How does a nanobody grip a surface where greasy side chains lie right beside charged ones? That is the problem posed by this site on a GIY-YIG domain-containing protein. Its helices and strands mix leucine, isoleucine and valine with lysine, aspartate and histidine, so a binder has to cover the hydrophobic parts without burying an unpaired charge.

Target sequence: MAKPWFVYILHCSDDSLYTGITTNIERRLLEHNQGGVKSAKYTRNRLPVKMVHHEQCQCRSSATKREMAIKKLTKKKKLQLIAAS

Starting nanobody: EVQLVESGGGVVQPGGSLRLSCAASGFTFSDHFLYWYRQAAGIERELIASILGDTLIDYVDSVKGRFTISRDNSENTMYLQMNSLRAEDTGLYYCASGEKSAVITPRGTYKYWGQGTLVTVSS

Predicted structure:
Amino acid sequence: MAKPWFVYILHCSDDSLYTGITTNIERRLLEHNQGGVKSAKYTRNRLPVKMVHHEQCQCRSSATKREMAIKKLTKKKKLQLIAAS
Amino acid sequence: EVQLVESGGGVVQPGGSLRLSCAASGFTFSDHFLYWYRQAAGIERELIASILGDTLIDYVDSVKGRFTISRDNSENTMYLQMNSLRAEDTGLYYCASGEKSAVITPRGTYKYWGQGTLVTVSS
Repeated sequence: MAKPWFVYILHCSDDSLYTGITTNIERRLLEHNQGGVKSAKYTRNRLPVKMVHHEQCQCRSSATKREMAIKKLTKKKKLQLIAAS
Repeated sequence: EVQLVESGGGVVQPGGSLRLSCAASGFTFSDHFLYWYRQAAGIERELIASILGDTLIDYVDSVKGRFTISRDNSENTMYLQMNSLRAEDTGLYYCASGEKSAVITPRGTYKYWGQGTLVTVSS
């Protein structure tokens, strides 16, 4: 059974927004907040982080393309995307 | 039980001011994306202001510079200060709160909604 891929946005403690992809939203959020080797360097100093948006994608390639697209959005457009969720 | 209760609506002349409040019970606002919507008769609700954290604030262009969203986490209350009111601002104003992300569904989360407070700007 093919694993689902998700693109997600985190709200960090310094009000920054972080975009990533994963196969498991709940596990990935826990990994970020634990701050260990499985976390990301960006979020490690900006804990706690909160999931504010996620989308299911058909495959890793489409999730990666969507991640790149979201990273190019202005902060205002990211907030609009999150508000529409 | 989660509840959002708006207050502060009323009748005001053009150019006037109102301050809307949204009080939450059954959960804590501090970790949530918070919204104000308005709905004029016969049209869909329009998102007019939002706040995430302390600094991620957005407004629709028609209210920017006139309306100010804020929150007081110690009172578990969100506000909308509305200045320089115009007839087109007339409508039912709703607060809404996004859920903290505990529930995973396709395309995400659901919002809690208040019942609305009526603002009438009459010339």

Each candidate below makes one or more swaps in the parent, the best design so far, and is ranked against it. All structures and binding outcomes are computed, not measured. Residues are numbered sequentially along each chain, not by an antibody scheme, and CDR1, CDR2 and CDR3 are the nanobody's binding loops.

## Candidate 1: D58G

Q: Asp58 in CDR2 lies against target Lys76 and forms a salt bridge with it. What does D58G do?

A: The swap is predicted to be deleterious, and no reliable bound arrangement emerges. Glycine has no side chain, so the lost charge pair is a likely cause.

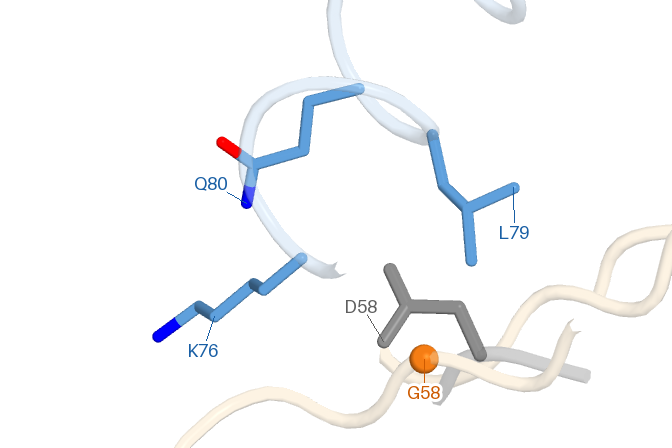
D58G, with the old residue in gray, the new one in orange, and target Lys76, Leu79 and Gln80 in blue. These views use one predicted model apiece and draw its polar contacts as dashes; a bond that most other predictions lack is treated as absent in the text.

## Candidate 2: S101L

Q: Ser101 in CDR3 only grazes target Met51. How does S101L fare?

A: It comes out far ahead in the prediction and becomes the parent. Leu101 rests on target Lys50 and Val52, while binder Val103 gains contact with Lys50 and a backbone hydrogen bond to target Asn33. The larger hydrophobic side chain probably helps seat the loop against the strand.

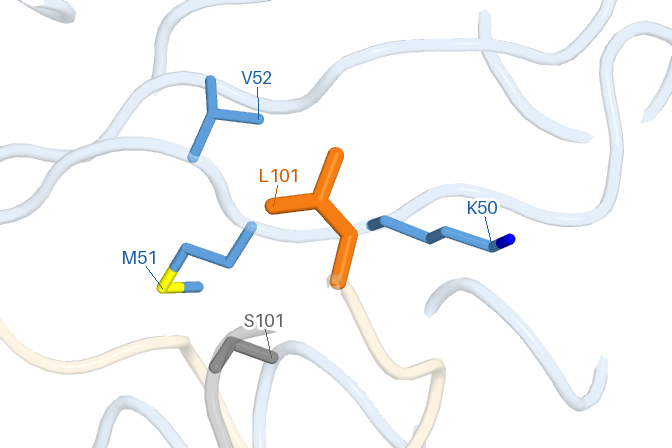
S101L beside target Lys50, Met51 and Val52, with the old binder overlaid on the new pose.

## Candidate 3: D31Q, F33I, D58F

Q: In CDR1, Asp31 pairs with target Lys50, and Phe33 touches target Ile82 and Ala83. In CDR2, Asp58 pairs with target Lys76. What if D31Q, F33I and D58F come together?

A: Predicted binding is weaker. The pose shifts: Gln31 hydrogen-bonds to Lys50, Ile33 meets target Val52, and Phe58 lies along target Lys76, Leu79 and Gln80. Giving up the salt bridges may outweigh the new packing, though no single swap can be blamed.

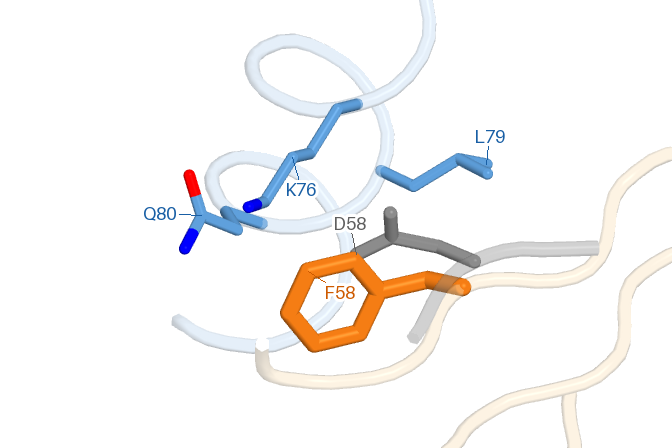
D58F near target Lys76, Leu79 and Gln80.

## Candidate 4: L52I

Q: Leu52 in CDR2 sits against target His11 and Val52. What happens with its isomer, in L52I?

A: The candidate comes out behind in the prediction. Ile52 keeps His11 but trades Val52 for target Leu79 and Ile82, and binder Leu101 loses its packing against the strand. Since both residues are hydrophobic, shape seems to matter here.

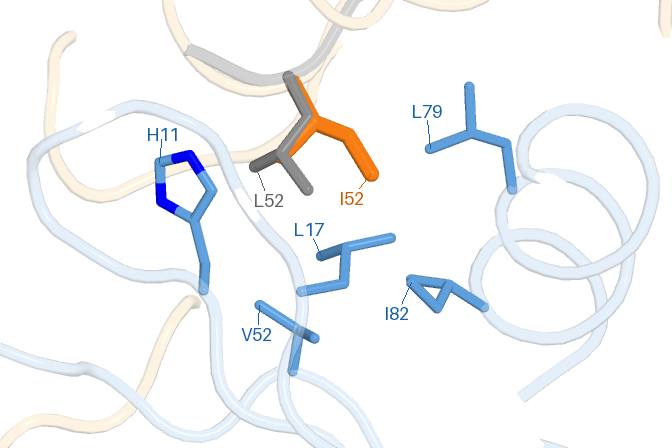
L52I among target His11, Leu17, Val52, Leu79 and Ile82.

## Candidate 5: L52N, I57M, R107M

Q: In CDR2, Leu52 touches target His11 and Val52, and Ile57 skims target Lys75 and Leu79. Arg107 in CDR3 hydrogen-bonds to the target backbone at Val52 and Ile82. What follows from L52N, I57M and R107M?

A: The set is predicted to be strongly deleterious and gives no dependable pose. Lost hydrophobic packing and lost arginine hydrogen bonds are both plausible causes.

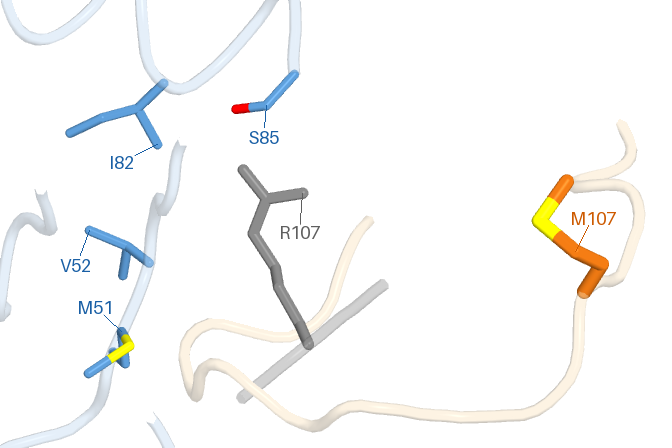
R107M overlaid on the parent's pose, near target Met51, Val52, Ile82 and Ser85.

## Candidate 6: A102W, P106Y, K111L

Q: In CDR3, Ala102 brushes the target around Leu29 and Lys50, Pro106 contacts target Ile25, Glu26 and Met51, and Lys111 hydrogen-bonds to the backbone of target Ala83. How do A102W, P106Y and K111L rank?

A: They fall far behind in the prediction, and the binder cannot be placed with confidence. The added rings may crowd the loop, and leucine cannot replace lysine's side-chain hydrogen bond.

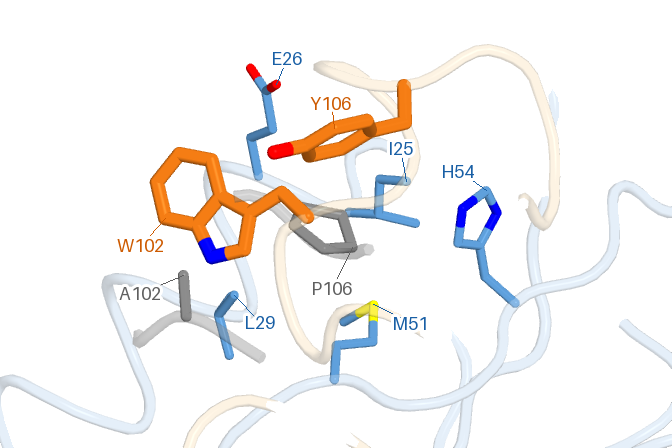
A102W and P106Y overlaid on the parent's pose, near target Ile25, Glu26, Leu29, Met51 and His54.

## Candidate 7: T109L

Q: Thr109 in CDR3 touches target Ser85. What is the effect of T109L?

A: This variant is predicted to bind much more weakly. Leu109 still touches Ser85, but binder Val103 and Pro106 lose their packing with target Asn33 and Met51, respectively. That suggests a cost elsewhere in the loop.

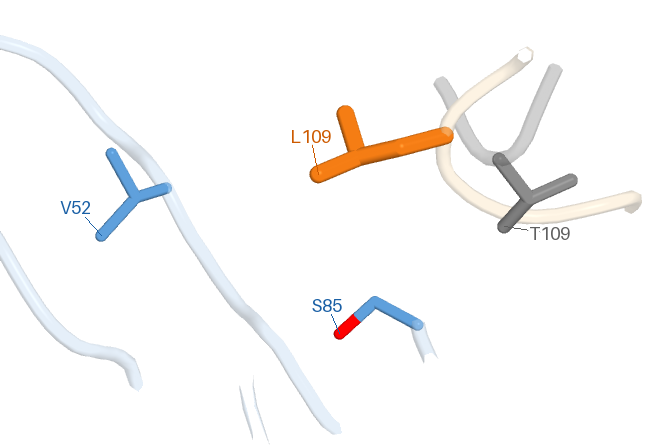
T109L with target Val52 and Ser85.

## Candidate 8: F29L, A102S, T109L

Q: Phe29 in CDR1 has no steady target contact, while in CDR3 Ala102 skims the target around Lys50 and Thr109 meets target Ser85. What about F29L, A102S and T109L together?

A: The combination is predicted to be beneficial and becomes the parent. Leu109 now lies across target Val52, His53 and His54, while binder Lys100 hydrogen-bonds to target His11 and rests on Lys50 and Val52. Binder Leu29 makes no steady contact, and Ser102 only light ones. T109L alone loses, so its effect apparently depends on one or both companions.

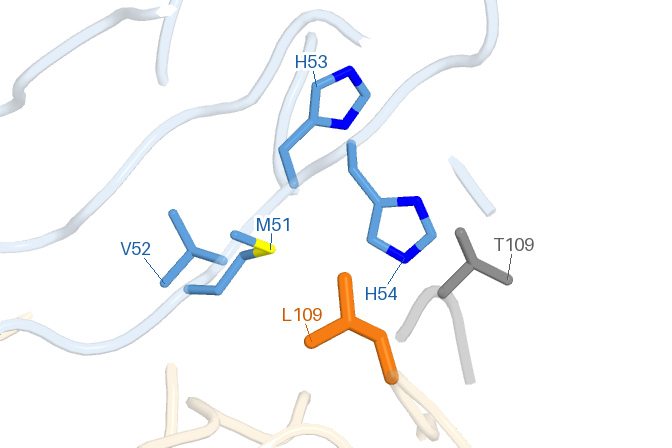
T109L beside target Met51, Val52, His53 and His54, with the old binder overlaid on the new pose.

## Candidate 9: Y110E

Q: Tyr110 in CDR3 makes no lasting contact with the target. How does Y110E compare?

A: Predicted binding is far weaker. Glu110 makes no lasting contact either, so the contacts do not explain the result. The tyrosine might support the loop's own shape.

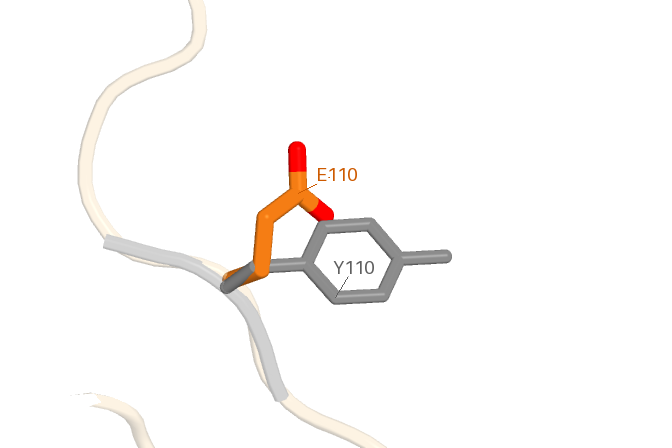
Y110E, with no target residue close enough to draw.

## Candidate 10: L101E

Q: In the current parent, Leu101 of CDR3 shares a backbone-to-backbone hydrogen bond with target Met51. What does L101E do?

A: It is predicted to be highly deleterious, leaving the pose uncertain. Glutamate has the same backbone, so the likely trouble is a charge in a place that suits a hydrophobic group.

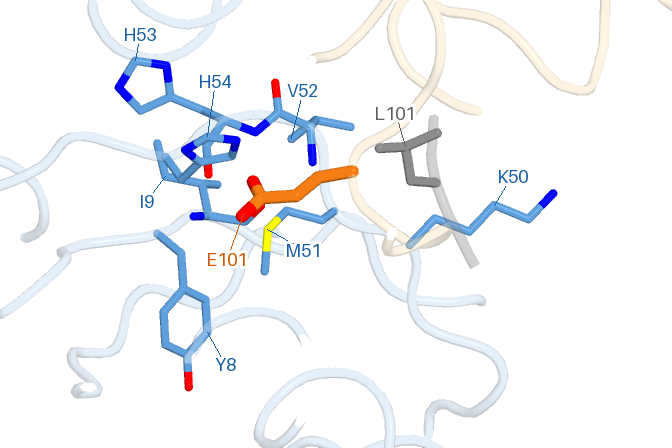
L101E overlaid on the parent's pose, near target Tyr8, Ile9 and Lys50 through His54.

## Candidate 11: F33I, D54K, L101P

Q: Binder Phe33 touches target Leu79 and Ile82, and binder Leu101 bonds to the backbone of target Met51. Asp54 in CDR2 makes a backbone hydrogen bond to target Asp15, despite their like charges. What comes of F33I, D54K and L101P?

A: The trio comes out behind in the prediction. Ile33 hardly reaches Ile82, Lys54 keeps the Asp15 bond, and Pro101 touches target Lys50 but loses the Met51 bond. Proline's rigid backbone, which lacks an amide hydrogen, may outweigh any relief of repulsion.

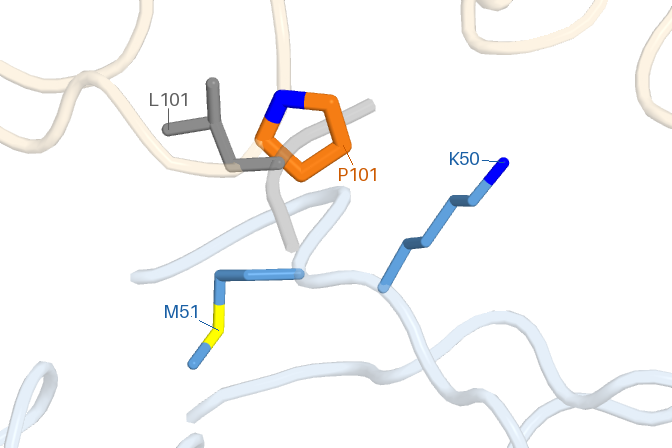
L101P beside target Lys50 and Met51.

## Candidate 12: S102W

Q: Ser102 in CDR3 lightly touches target Leu29, Asn33, Val49 and Lys50. Where does S102W land?

A: Behind the parent, according to the prediction. Trp102 packs against target Asn33, Pro48 and Lys50, so the contacts alone do not account for the loss. A small residue may suit this stretch of loop better.

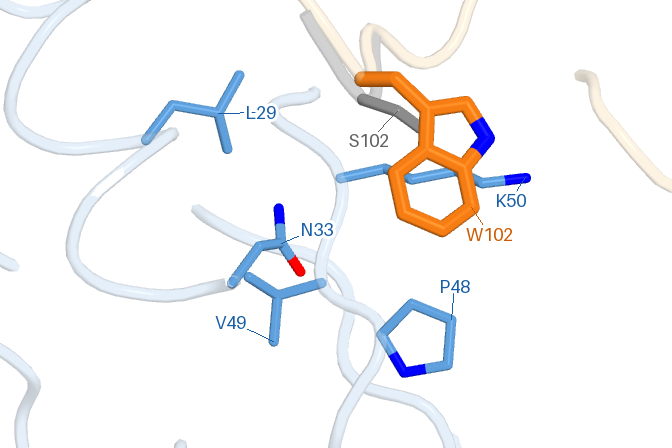
S102W among target Leu29, Asn33, Pro48, Val49 and Lys50.

## Candidate 13: L52Y, S102D, I104Y

Q: Binder Leu52 now contacts target His11 and Leu79. In CDR3, Ser102 sits loosely near target Lys50, and Ile104 covers target Ile25, Glu26 and Leu29. How do L52Y, S102D and I104Y fare?

A: Much weaker binding is predicted, with no trustworthy pose. Aromatic bulk or the new charge could be responsible, but this candidate cannot separate them.

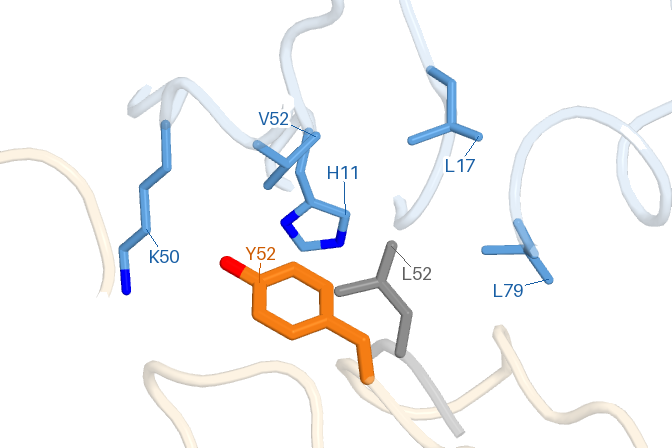
L52Y among target His11, Leu17, Lys50, Val52 and Leu79.

## Candidate 14: T55P, D58Y, V103W

Q: In CDR2, Thr55 hydrogen-bonds to target Asp15 through backbone and side chain, and Asp58 pairs with target Lys76. Val103 in CDR3 grazes target Leu29. What happens with T55P, D58Y and V103W?

A: The prediction puts them far behind and settles on no clear pose. Proline cannot donate threonine's hydrogen bonds and tyrosine cannot form the salt bridge, so CDR2 probably loses polar anchors.

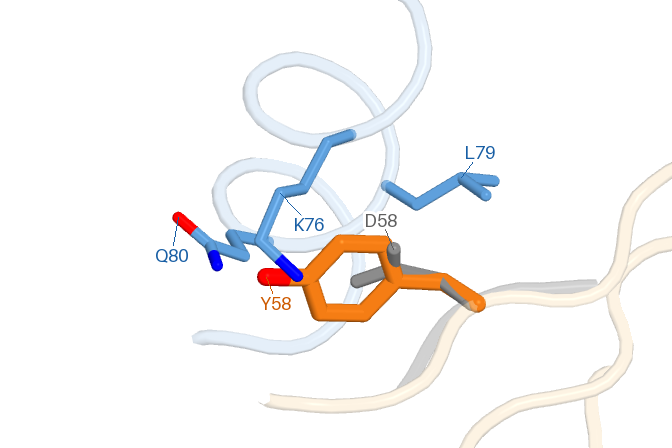
D58Y overlaid on the parent's pose, near target Lys76, Leu79 and Gln80.

## Candidate 15: Y59F

Q: The backbone of Tyr59 in CDR2 hydrogen-bonds to target Lys76. What does removing the hydroxyl with Y59F do?

A: The swap is predicted to be strongly deleterious. The backbone bond survives, but binder Phe33 and Leu52 lose target Leu79, and binder Lys100 loses its bond to target His11. The effect looks indirect, as the local contact does not explain it.

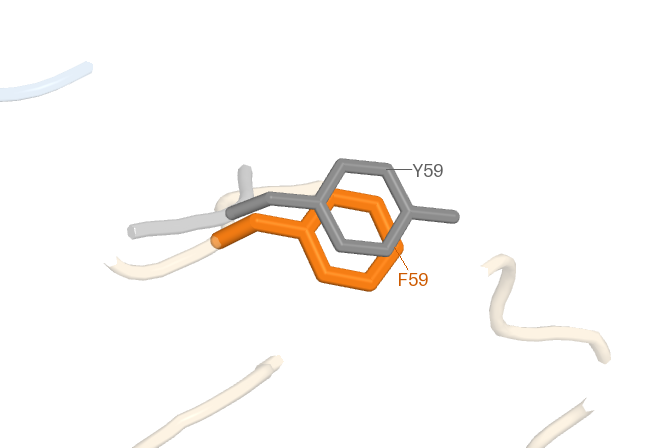
Y59F, with no target residue near enough to show.

## Candidate 16: L101I

Q: Binder Leu101 holds target Met51 backbone to backbone. How does L101I compare?

A: It is predicted to bind more weakly. Ile101 keeps the bond and even adds packing with Met51, so lost contact is not the explanation. Branching next to the backbone may suit the loop less well.

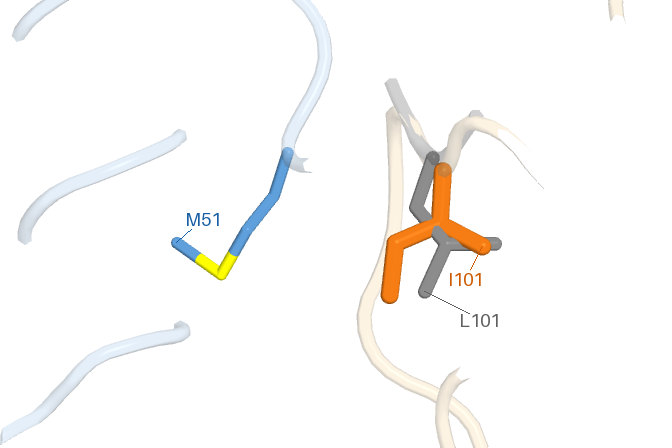
L101I beside target Met51.

## Candidate 17: L52K

Q: Binder Leu52 nestles against target His11 and Leu79. What is the result of L52K?

A: The candidate comes out far behind in the prediction, without a reliable pose. Burying a charged amine in this largely hydrophobic patch is probably costly.

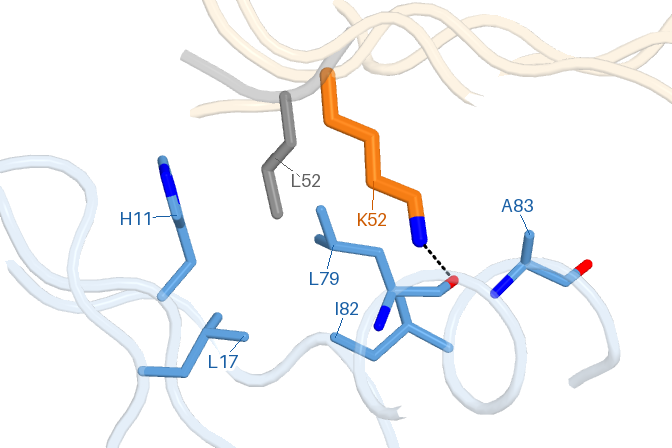
L52K among target His11, Leu17, Leu79, Ile82 and Ala83.

## Candidate 18: I104Y

Q: Ile104 in CDR3 rests on the target helix at Ile25, Glu26 and Leu29. What does I104Y do alone?

A: It is predicted to be neutral, and the parent stays. Tyr104 keeps Ile25 and Glu26 and exchanges Leu29 for target His54, apparently an even trade. This points suspicion in candidate 13 toward L52Y or S102D.

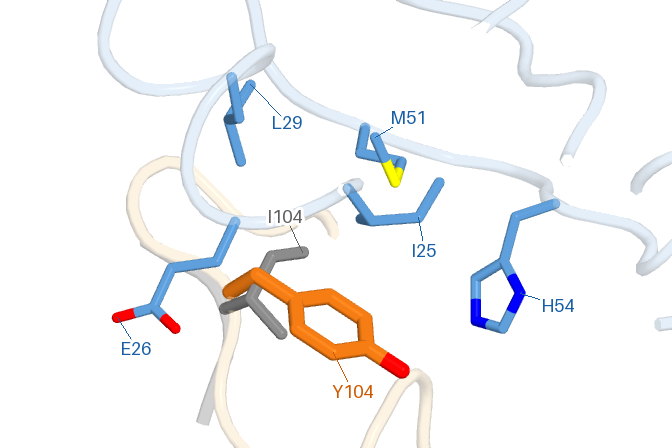
I104Y near target Ile25, Glu26, Leu29, Met51 and His54.

## Candidate 19: F33I

Q: Phe33 in CDR1 lies against target Leu79 and Ile82. How does F33I fare alone?

A: The variant is predicted to bind more tightly, and the swap is kept. Ile33 contacts target Val52 instead, where a compact aliphatic group may fit better. Candidate 11 shares this parent, so its loss likely comes from D54K, L101P or both.

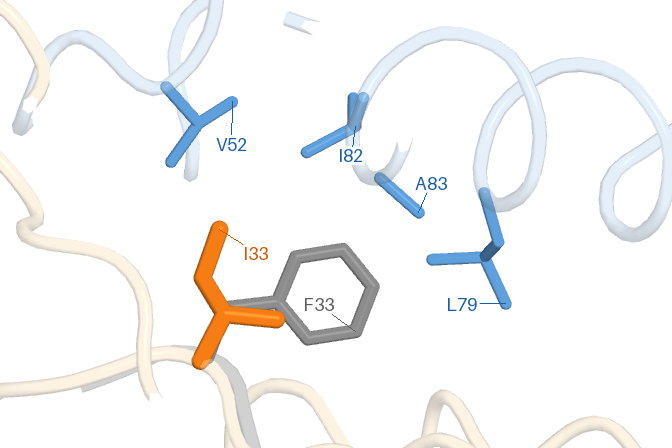
F33I with target Val52, Leu79, Ile82 and Ala83.

## The overall best

The best design carries F29L, F33I, S101L, A102S and T109L. It comes out far ahead of the start in the prediction, with a confidently modelled interface.

Final nanobody: EVQLVESGGGVVQPGGSLRLSCAASGFTLSDHILYWYRQAAGIERELIASILGDTLIDYVDSVKGRFTISRDNSENTMYLQMNSLRAEDTGLYYCASGEKLSVITPRGLYKYWGQGTLVTVSS

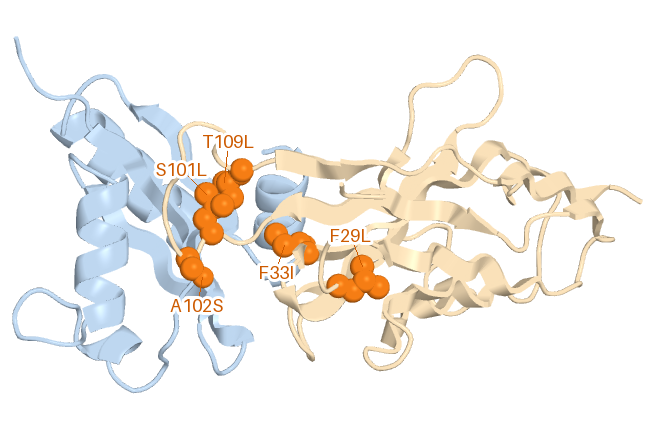
The final complex, with the target in pale blue, the binder in pale orange and side chains that differ from the start as orange spheres.

## What this target wants

The predictions favor hydrophobic cover for the target strand running from Lys50 to His54. Binder Ile33, Lys100 and Leu109 converge on target Val52, although Leu109 is favored only alongside F29L and A102S. Binder Leu101 pairs with the strand's backbone, and binder Leu52 spans target His11 and Leu79. At both positions, leucine beats every alternative tried, even isoleucine. Binder Leu56 and Ile104 extend the packing onto the helices, and tyrosine is tolerated at 104.

Around this core, the predictions favor keeping polar partners: binder Asp31 and Asp58 for target Lys50 and Lys76, binder Thr55 for target Asp15, and binder Lys100 and Lys111 for target His11 and the Ala83 backbone.

On the binder, they disfavor lysine at 52, glutamate at 101, tryptophan at 102 and loss of the acid at 58. They also favor retaining Tyr59 and Tyr110, whose side chains appear to matter more than their target contacts suggest.